The target is a serine/threonine protein kinase from the leotiomycete fungi, shown here as a 98-residue chain that may be only one domain of the protein. Kinases of this class transfer phosphate from ATP to serine or threonine side chains.

Target sequence: MAFLGALESALAHLHNLGLAHNDLNPANILISETGMPVLIDFDSCRPIGQRLLHSRGTPGWTDESDSWDTSEIRHDTFAIEKIRGWLDEQLKVVGPTL

The binder is an antibody Fv, a heavy-chain and a light-chain variable domain. Its residues carry the prefixes H: and L:, numbered sequentially along each chain, while target residues carry no prefix.

Starting design: VH: QVQLVQSGAEVKKPGSSVKVSCKASGGSISAFPVSWVRQAPGQGLEWMGWIIPVLGMINYAQKFQGRVIITADESSNTAYMELNSLKSEDTAVYYCAKPTPNSEGLYSLADLGIFAIWGQGTMVTVSS VL: DIVLTQTPLSLPVSLGDQASISCRSSQSLLHSNGNNYLHWYLQKPGQSPKLLIYKASNRASGVPDRFSGSGSGTDFTLKISRVEAEDLGVYFCSQSLDNSPVTFGAGTKLELK

Here is the predicted structure of the unmutated complex.
């Protein structure tokens, strides 16, 4: 869906700047007036490869097998796949738009 | 501040349909989720479903799946709930409701089910 | 669906009393983000519900500080430190832990003795 595609683009932009969010979950994603995703809560955001201080992401939105030693793109891509599944499961019906 | 104003009371016969409107003012109906909640006389609240126009998504509570149609019309700034095959137990006040945005006018993806603003309600009476 | 059980169903009070209403959930409402997605609404006679408390303990805008919410996981409480006439009505707890389906408790009627 267009919202998830826009979210992936926003994350790709962040990753191109050499940063990872490291705490992506539904509470850190806002919906703008135009239906665009807005990322918030950059407390865990660090340059890729840099050591994470206190953050281990949010339980339920992280890969439990991951070591979480450093800021990594895979933390964000894993979380997005969880968010996609979470939206699909909760809404159950993706009907035609009006 | 967004306000939600609903259509007037309706009296319907069993087997017919009703379509309740919910007009937004102070904001675009497409910019926020709209939920529908009903309350039978003297009873509690029952969530029926929602539409999230900016995401193009519609979700119905399982109890109403197949009988309810929720839509939004951006040109009239109005959401609608249509309930088909009415029965006497569908006699209720029907409310539209929405979450509140943050201070910047944005809606958290996790907070869509917190109903901060409600329409005034529409009484639908189903009697033979 | 997540079931919310409110107690008591009827709560007779005198003005000035402290009131306490319980809501128990069939599943934990503690979201992985650290918030409890349990909310409280007041519905006065002939009116729409009004949001009082969201995410267990946060007062909605314009709600007096005599209202407070507490609890986590499955057990939640709404307290009114000093009941006023405008507080009479039916109180509903509600959960929105995965946004949908939203469910409500059966309600607690706060009424004069």
């Amino acid at each position: 869906m267009a919202f998830l595609g826009a979210l992936e683009s926003a994350l790709a932009h962040l990753h191109n700047l050499g940063l990872a969010h490291n705490d992506l979950n539904p509470a850190n994603i806002l919906i703008s007036e135009t239906g665009m995703p807005v990322l918030i809560d950059f407390d865990s955001c660090r340059p890729i490869g840099q050591r994470l201080l206190h953050s281990r992401g949010t339980p339920g939105w992280t890969d439990e097998s991951d070591s979480w030693d450093t800021s990594e793109i895979r933390h964000d891509t894993f979380a997005i796949e969880k968010i996609r599944g979470w939206l699909d499961e909760q809404l159950k019906v993706v009907g035609p738009t009006l | 501040q967004v306000q939600l104003v609903q259509s007037g009371a309706e009296v319907k016969k069993p087997g017919s349909s009703v379509k309740v409107s919910c007009k937004a003012s102070g904001g675009s109906i497409s910019a926020f989720p709209v939920s529908w909640v009903r309350q039978a006389p003297g009873q509690g609240l029952e969530w029926m479903g929602w539409i999230i126009p900016v995401l193009g998504m519609i979700n119905y509570a399982q109890k109403f799946q197949g009988r309810v149609i929720i839509t939004a019309d951006e040109s009239s700034n109005t959401a609608y709930m249509e309930l088909n095959s009415l029965k006497s137990e569908d006699t209720a006040v029907y409310y539209c409701a929405k979450p509140t945005p943050n201070s910047e006018g944005l809606y958290s993806l996790a907070d869509l089910g917190i109903f901060a603003i409600w329409g005034q309600g529409t009484m639908v009476t189903v009697s033979s | 669906d997540i079931v919310l059980t409110q107690t008591p169903l009827s709560l007779p009070v005198s003005l000035g009393d402290q009131a306490s209403i319980s809501c128990r959930s069939s599943q934990s409402l503690l979201h992985s983000n650290g918030n409890n997605y349990l909310h409280w609404y007041l519905q006065k006679p002939g009116q729409s519900p009004k949001l009082l408390i969201y995410k267990a303990s946060n007062r909605a805008s314009g709600v007096p500080d005599r209202f407070s919410g507490s609890g986590s996981g499955t057990d939640f409480t709404l307290k009114i430190s000093r009941v006023e006439a405008e507080d009479l009505g039916v109180y509903f707890c509600s959960q929105s832990l995965d946004n949908s389906p939203v469910t409500f408790g059966a309600g607690t009627k706060l009424e004069l003795k």

The site combines a greasy centre with a polar rim. Its floor is the strand I29, L30, I31 and S32, with V38 nearby. Beside it lie F3 and a helix that presents W86, L87, Q90 and L91. Around these sit the loop residues P26 and A27, the acids D23, E33, D41 and D43, the aromatic W61, and the chain end K92 to V94. In the starting design the third heavy-chain loop covers the strand: H:L106 rests on L30, S32 and V38, and H:L109 reaches P26, I29, I31, W86 and L87. The second heavy-chain loop covers F3, M1 and L91, and the light chain holds the W61 and W86 side. Nothing here has been measured: the structures are computed, and every effect reported rests on an interface score taken from a structure prediction model.

The first mutant combines H:G56T, H:Y107E and L:N99R. H:G56 has no steady target contact, H:Y107 pairs backbone to backbone with I31, and L:N99 lies against W86. The mutant scores far below the starting design and is not carried forward. The model gives no pose reliable enough to read new contacts from. H:Y107E and L:N99R both introduce charge, which may be part of the problem, but the three mutations cannot be separated here.

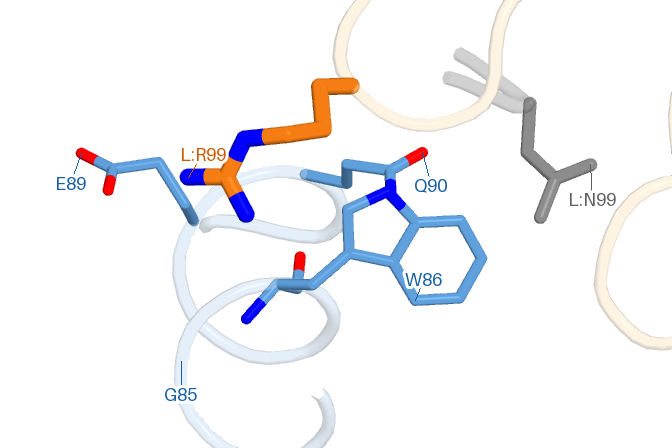
Close-up of L:N99R laid onto the earlier design's pose, with the old side chain in gray, the new one in orange and target residues G85, W86, E89 and Q90 in blue. Only one of the repeated predictions is pictured each time, with dashes for its possible hydrogen bonds; the text follows the consensus of the predictions, so the two can differ.

A second mutant carries H:A31P, H:V54D and H:G56V. H:A31 sits against E33, H:V54 covers T34 and G35, and H:G56 again has no steady contact. This mutant also scores far below the best design so far, still the starting one, and its interface cannot be read with confidence. H:V54D would put an acid in the neighbourhood of E33, where like charges are likely to repel, though the other two mutations may be just as responsible.

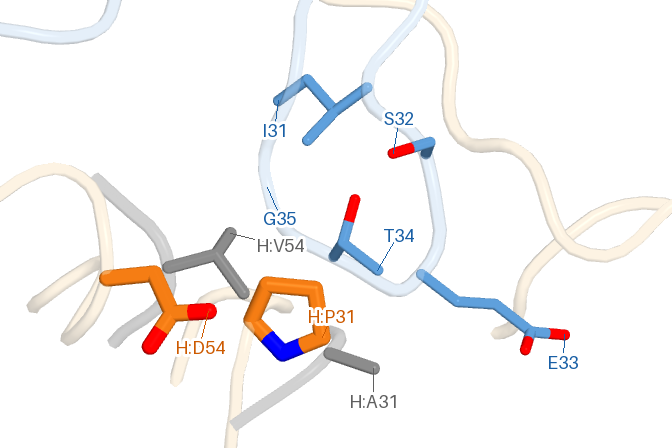
Close-up of H:A31P and H:V54D beside target residues I31, S32, E33, T34 and G35.

The next mutant tests L:N99R alone, replacing the asparagine that lies against W86. It scores below the best design so far, which stays unchanged. The arginine leaves W86 and makes only glancing contact with P59, G60 and W61. Elsewhere H:L109 gains F3, and the backbone of L:D98 bonds to W86. A long, charged side chain is probably a poor trade for a small polar one at this spot.

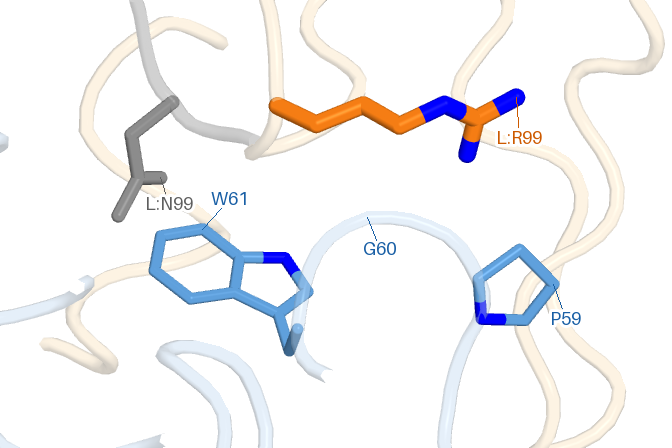
Close-up of L:N99R, with the old binder laid onto the new pose, beside target residues P59, G60 and W61.

H:S108Y changes a small residue that grazes P26, A27, I29 and L30. The mutant scores level with the best design so far and is not adopted. The tyrosine settles on L30 and I40, and H:L55 picks up M1. The extra aromatic contact seems to bring no net predicted benefit.

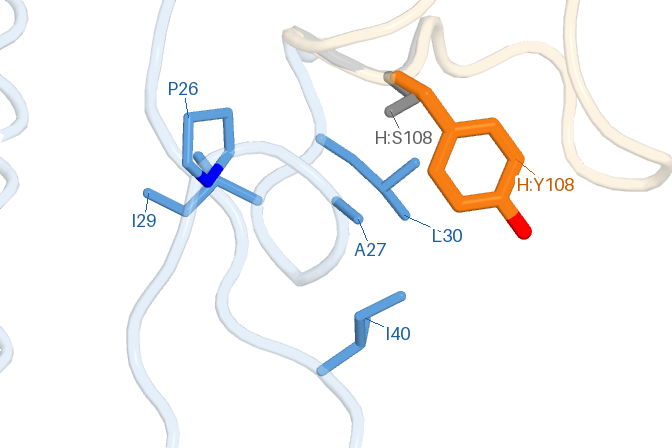
Close-up of H:S108Y beside target residues P26, A27, I29, L30 and I40.

Three loops change together in H:A31Y, H:L109N and L:N33H. H:A31 touches E33, L:N33 touches A27, and H:L109 has the widest set of apolar contacts in the interface, plus a backbone pairing with I29. The mutant scores far below the best design so far and is dropped, with no trustworthy pose to inspect. Placing a polar amide where leucine meets P26, I29, I31, W86 and L87 is a plausible cause, but the result does not isolate it.

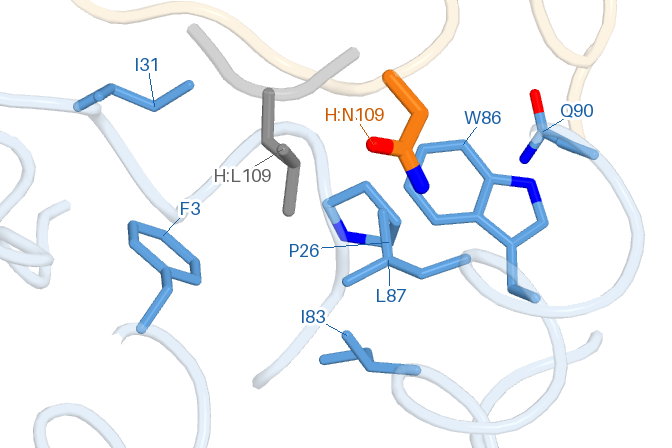
Close-up of H:L109N laid onto the earlier design's pose, beside target residues F3, P26, I31, I83, W86, L87 and Q90.

The following mutant makes H:L106Q, H:S108G and H:L112E, all in the third heavy-chain loop. H:L106 covers L30, S32 and V38, H:S108 has its light contacts near P26, and H:L112 rests on I31. The score falls far below that of the best design so far, which is kept, and again the contacts are too uncertain to describe. Two leucines facing apolar residues become polar or charged, which likely costs burial, although the share of each is unknown.

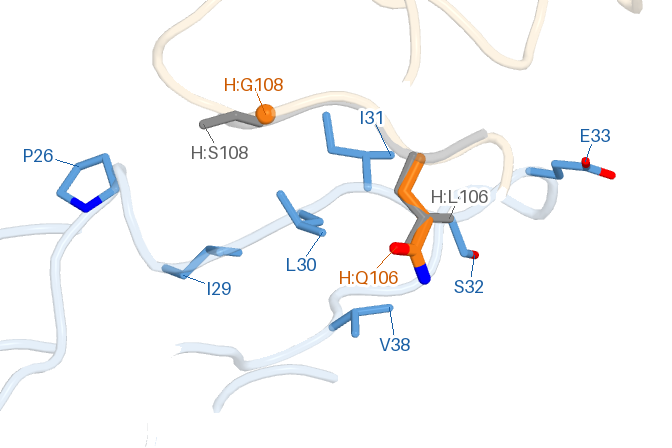
Close-up of H:L106Q and H:S108G beside target residues P26, I29, L30, I31, S32, E33 and V38.

H:N59I, L:D98S and L:N99R are made together. The side chain of H:N59 bonds to the backbone of Q90. L:D98 bonds to W86 through its side chain and to Q90 through its backbone, and L:N99 lies on W86. The mutant scores below the best design so far and is set aside. The pose shifts: H:I59 now lies against Q90, L:S98 keeps only a backbone bond to W86, and L:R99 moves onto W61. Fewer polar bonds along the helix may explain part of the drop, and L:N99R already scores below the starting design when made alone.

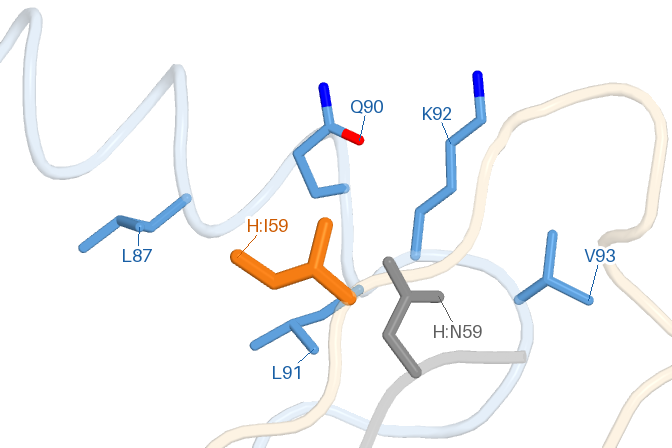
Close-up of H:N59I beside target residues L87, Q90, L91, K92 and V93.

Another mutant joins H:I29L, H:L106R and L:N99I. H:I29 has no steady target contact, H:L106 sits on L30, S32 and V38, and L:N99 on W86. It scores far below the best design so far, is rejected, and yields no dependable pose. A charged arginine among apolar neighbours is the likeliest suspect, but only a suspect.

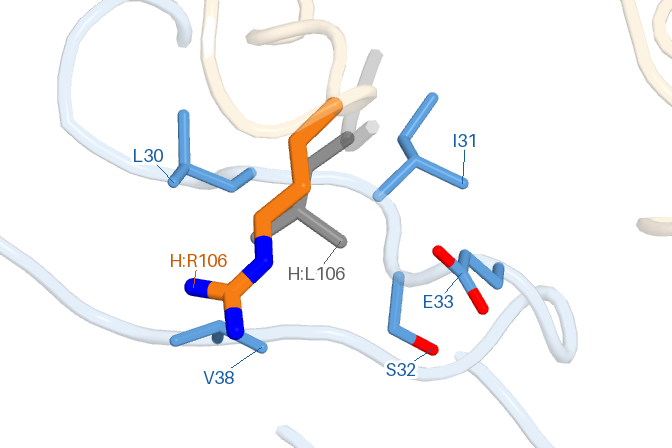
Close-up of H:L106R beside target residues L30, I31, S32, E33 and V38.

Now the light chain alone changes, with L:H31Y, L:N33K and L:N99T. L:H31 merely grazes W61, L:N33 touches A27, and L:N99 lies on W86. The mutant scores above the best design so far and replaces it, so all three mutations are carried forward. L:Y31 rests on A27 and W61 and bonds to W61, while L:K33 forms a salt bridge with D41. L:T99 has only slight contact with Q90, and L:S32 loses its bonds to P59 and W61. An aromatic ring beside W61 and a positive charge beside an acid are sensible matches, though the gain belongs to the set.

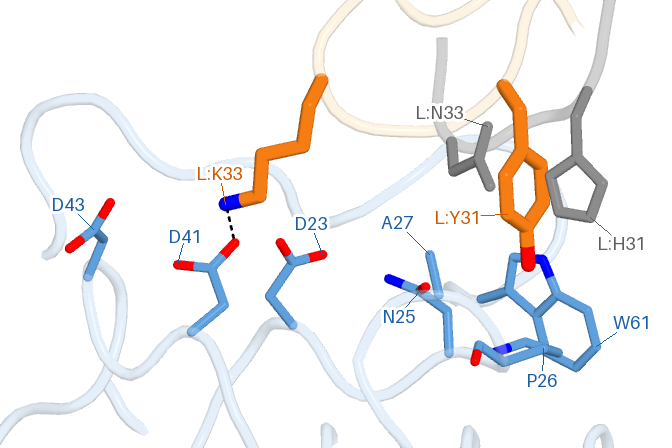
Close-up of L:H31Y and L:N33K beside target residues D23, N25, P26, A27, D41, D43 and W61.

On this background comes H:L55M with H:Y107K and L:Y37M. H:L55 covers F3, I31 and G35, H:Y107 pairs with the backbone of I31, and L:Y37 brushes A27. The mutant scores far below the best design so far and is not kept. Yet the contacts hardly move: H:M55 still covers F3 and I31, H:K107 keeps the backbone pairing, and L:M37 loses a contact that was already slight. They do not explain so large a fall.

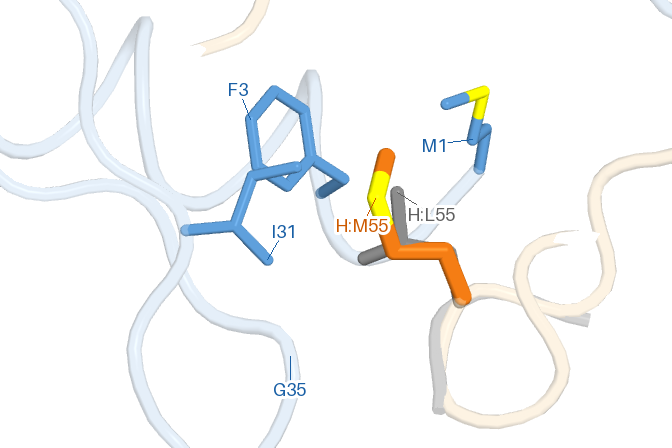
Close-up of H:L55M beside target residues M1, F3, I31 and G35.

H:A110M is made alone. The alanine sits on P26 and A27 and pairs with the backbone of P26. The mutant scores above the best design so far and becomes the new one. The methionine stays on P26 and A27, though the backbone pairing is no longer seen. H:M57 also reaches V93, H:N59 reaches K92, and H:L112 rests on I31, while L:Y31 and L:K33 lose some packing. A longer apolar side chain probably covers this apolar corner better, and here the gain belongs to a single mutation.

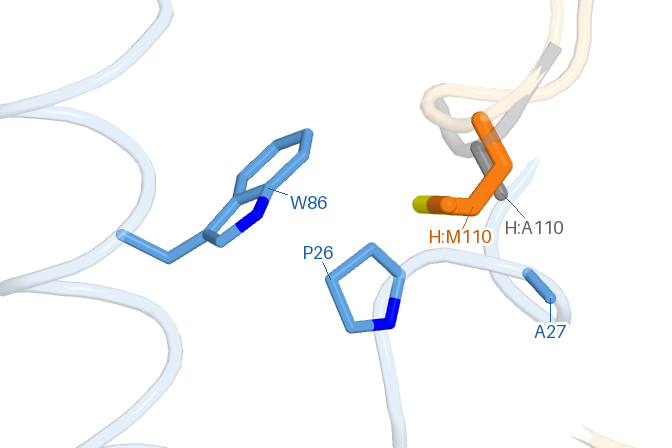
Close-up of H:A110M beside target residues P26, A27 and W86.

H:M57S, also made alone, removes a side chain that lies on M1, L91 and V93. The mutant scores level with the best design so far, so the methionine stays for now. The serine side chain bonds to the backbone of L91, and L:K33 and L:T99 gain bonds to N28 and Q90. In return, H:I52 and H:I58 lose contacts with L91, K92 and V94. Polar gains and apolar losses appear roughly to cancel.

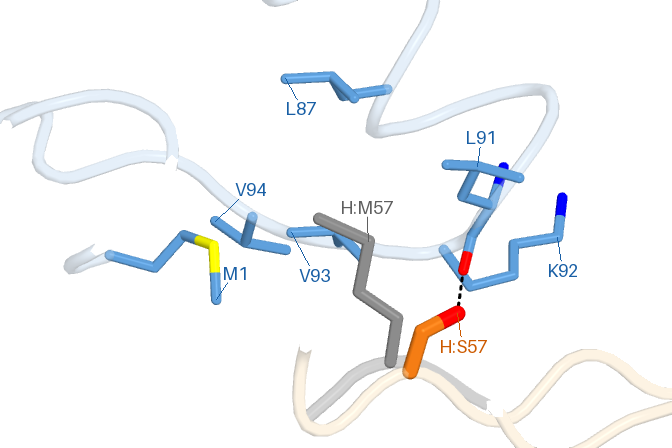
Close-up of H:M57S beside target residues M1, L87, L91, K92, V93 and V94.

H:L55V shortens the leucine that covers F3, I31 and G35. It too scores level with the best design so far and is not adopted. The valine keeps F3 and G35 but gives up I31. H:M57 moves from V93 to F3, and H:L112 leaves I31. The smaller apolar side chain seems tolerated, without advantage.

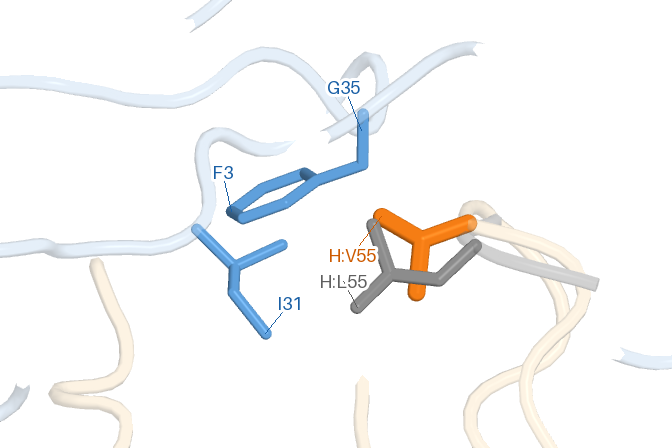
Close-up of H:L55V beside target residues F3, I31 and G35.

The serine at H:57 returns in a mutant with H:F32L, H:M57S and H:Y107I. H:F32 has no steady target contact, H:M57 covers M1, L91 and V93, and H:Y107 pairs with the backbone of I31. The mutant scores above the best design so far, and all three mutations are carried forward. H:S57 again bonds to the backbone of L91, H:I107 keeps its pairing, and H:L32 still touches nothing steadily. H:S108 gains a bond to the backbone of A27, H:M110 reaches W86, and H:A31 rests on E33. Since H:M57S alone leaves the score level, the gain must depend on the other mutations or on the combination, and the contacts do not say which.

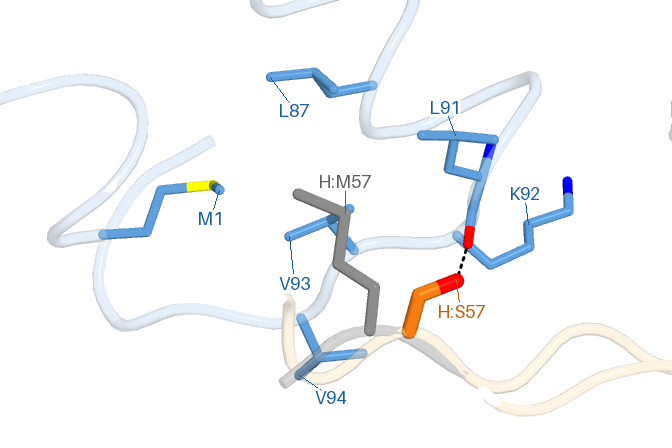
Close-up of H:M57S beside target residues M1, L87, L91, K92, V93 and V94.

H:G56F puts a large aromatic residue where glycine only skims K92 and V94. The mutant scores level with the best design so far and is not taken up. The phenylalanine lies on V94 and pairs with its backbone, but these added contacts at the chain end appear to contribute little.

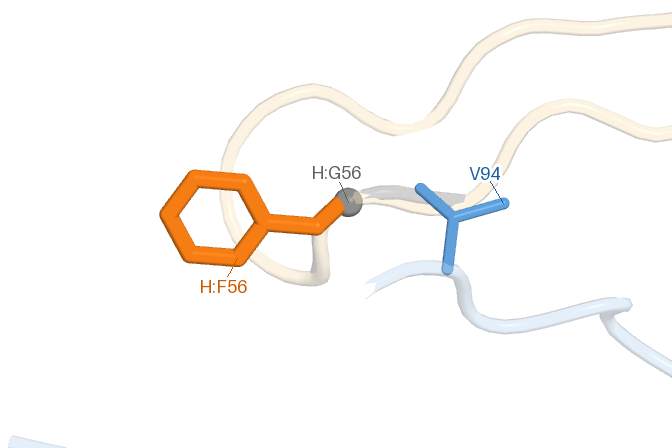
Close-up of H:G56F beside target residue V94.

H:L55F, H:S108L and L:Y31I are combined. H:L55 covers F3 and I31, the side chain of H:S108 bonds to the backbone of A27, and L:Y31 rests on A27 and W61 with a bond to W61. The mutant scores below the best design so far and is not carried forward. H:F55 spreads onto L91 and V93, and H:L108 sits on L30 without the bond to A27. L:I31 only skims A27, and H:V54 loses T34. Isoleucine has neither an aromatic ring nor a polar group to offer W61, a likely part of the loss, though not one this mutant isolates.

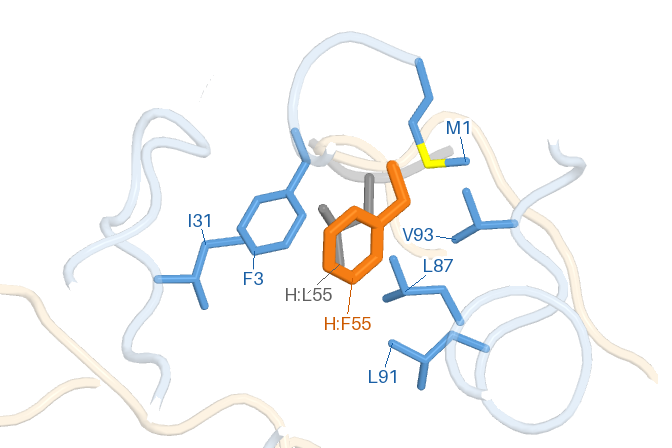
Close-up of H:L55F beside target residues M1, F3, I31, L87, L91 and V93.

The best design overall is therefore the mutant that brought in H:F32L, H:M57S and H:Y107I, on top of L:H31Y, L:N33K, L:N99T and H:A110M. It scores far above the starting design, and its predicted interface is confident.

Final design: VH: QVQLVQSGAEVKKPGSSVKVSCKASGGSISALPVSWVRQAPGQGLEWMGWIIPVLGSINYAQKFQGRVIITADESSNTAYMELNSLKSEDTAVYYCAKPTPNSEGLISLMDLGIFAIWGQGTMVTVSS VL: DIVLTQTPLSLPVSLGDQASISCRSSQSLLYSKGNNYLHWYLQKPGQSPKLLIYKASNRASGVPDRFSGSGSGTDFTLKISRVEAEDLGVYFCSQSLDTSPVTFGAGTKLELK

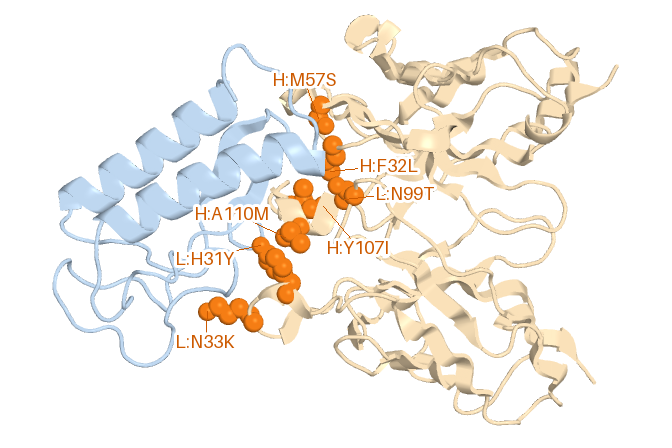
The whole final complex, with the target in pale blue, the binder in pale orange and the side chains that differ from the start shown as orange spheres.

What the predictions favour is a greasy centre with a fitted polar rim. In the final model H:L106 covers L30, S32 and V38, and H:L109 covers F3, P26, I29, I31 and W86. Every mutant that puts a polar or charged residue at either position scores far lower, always in company, so keeping leucine there is prudent rather than proven. H:110 favours a longer apolar side chain against P26 and A27, the clearest single lesson. H:55 should stay apolar: valine holds the score level, while methionine and phenylalanine appear only in lower-scoring combinations. H:107 pairs through its backbone, and isoleucine appears in a gain, whereas glutamate and lysine appear only in large losses.

At the rim, tyrosine at L:31 suits W61, and lysine at L:33 suits the acids, bridging both D23 and D41 in the final model. Serine at H:57 can bond to the backbone of L91 at no predicted cost. L:99 favours a small polar residue: threonine bonds to Q90 in the final model, while arginine lowers the score even by itself. An acid at H:54, near E33, is best avoided, with the caution that it was tried only alongside other mutations. Extra bulk at H:56 or H:108 adds contacts but, when made alone, no predicted gain. Whether any of these antibodies binds the kinase remains unknown.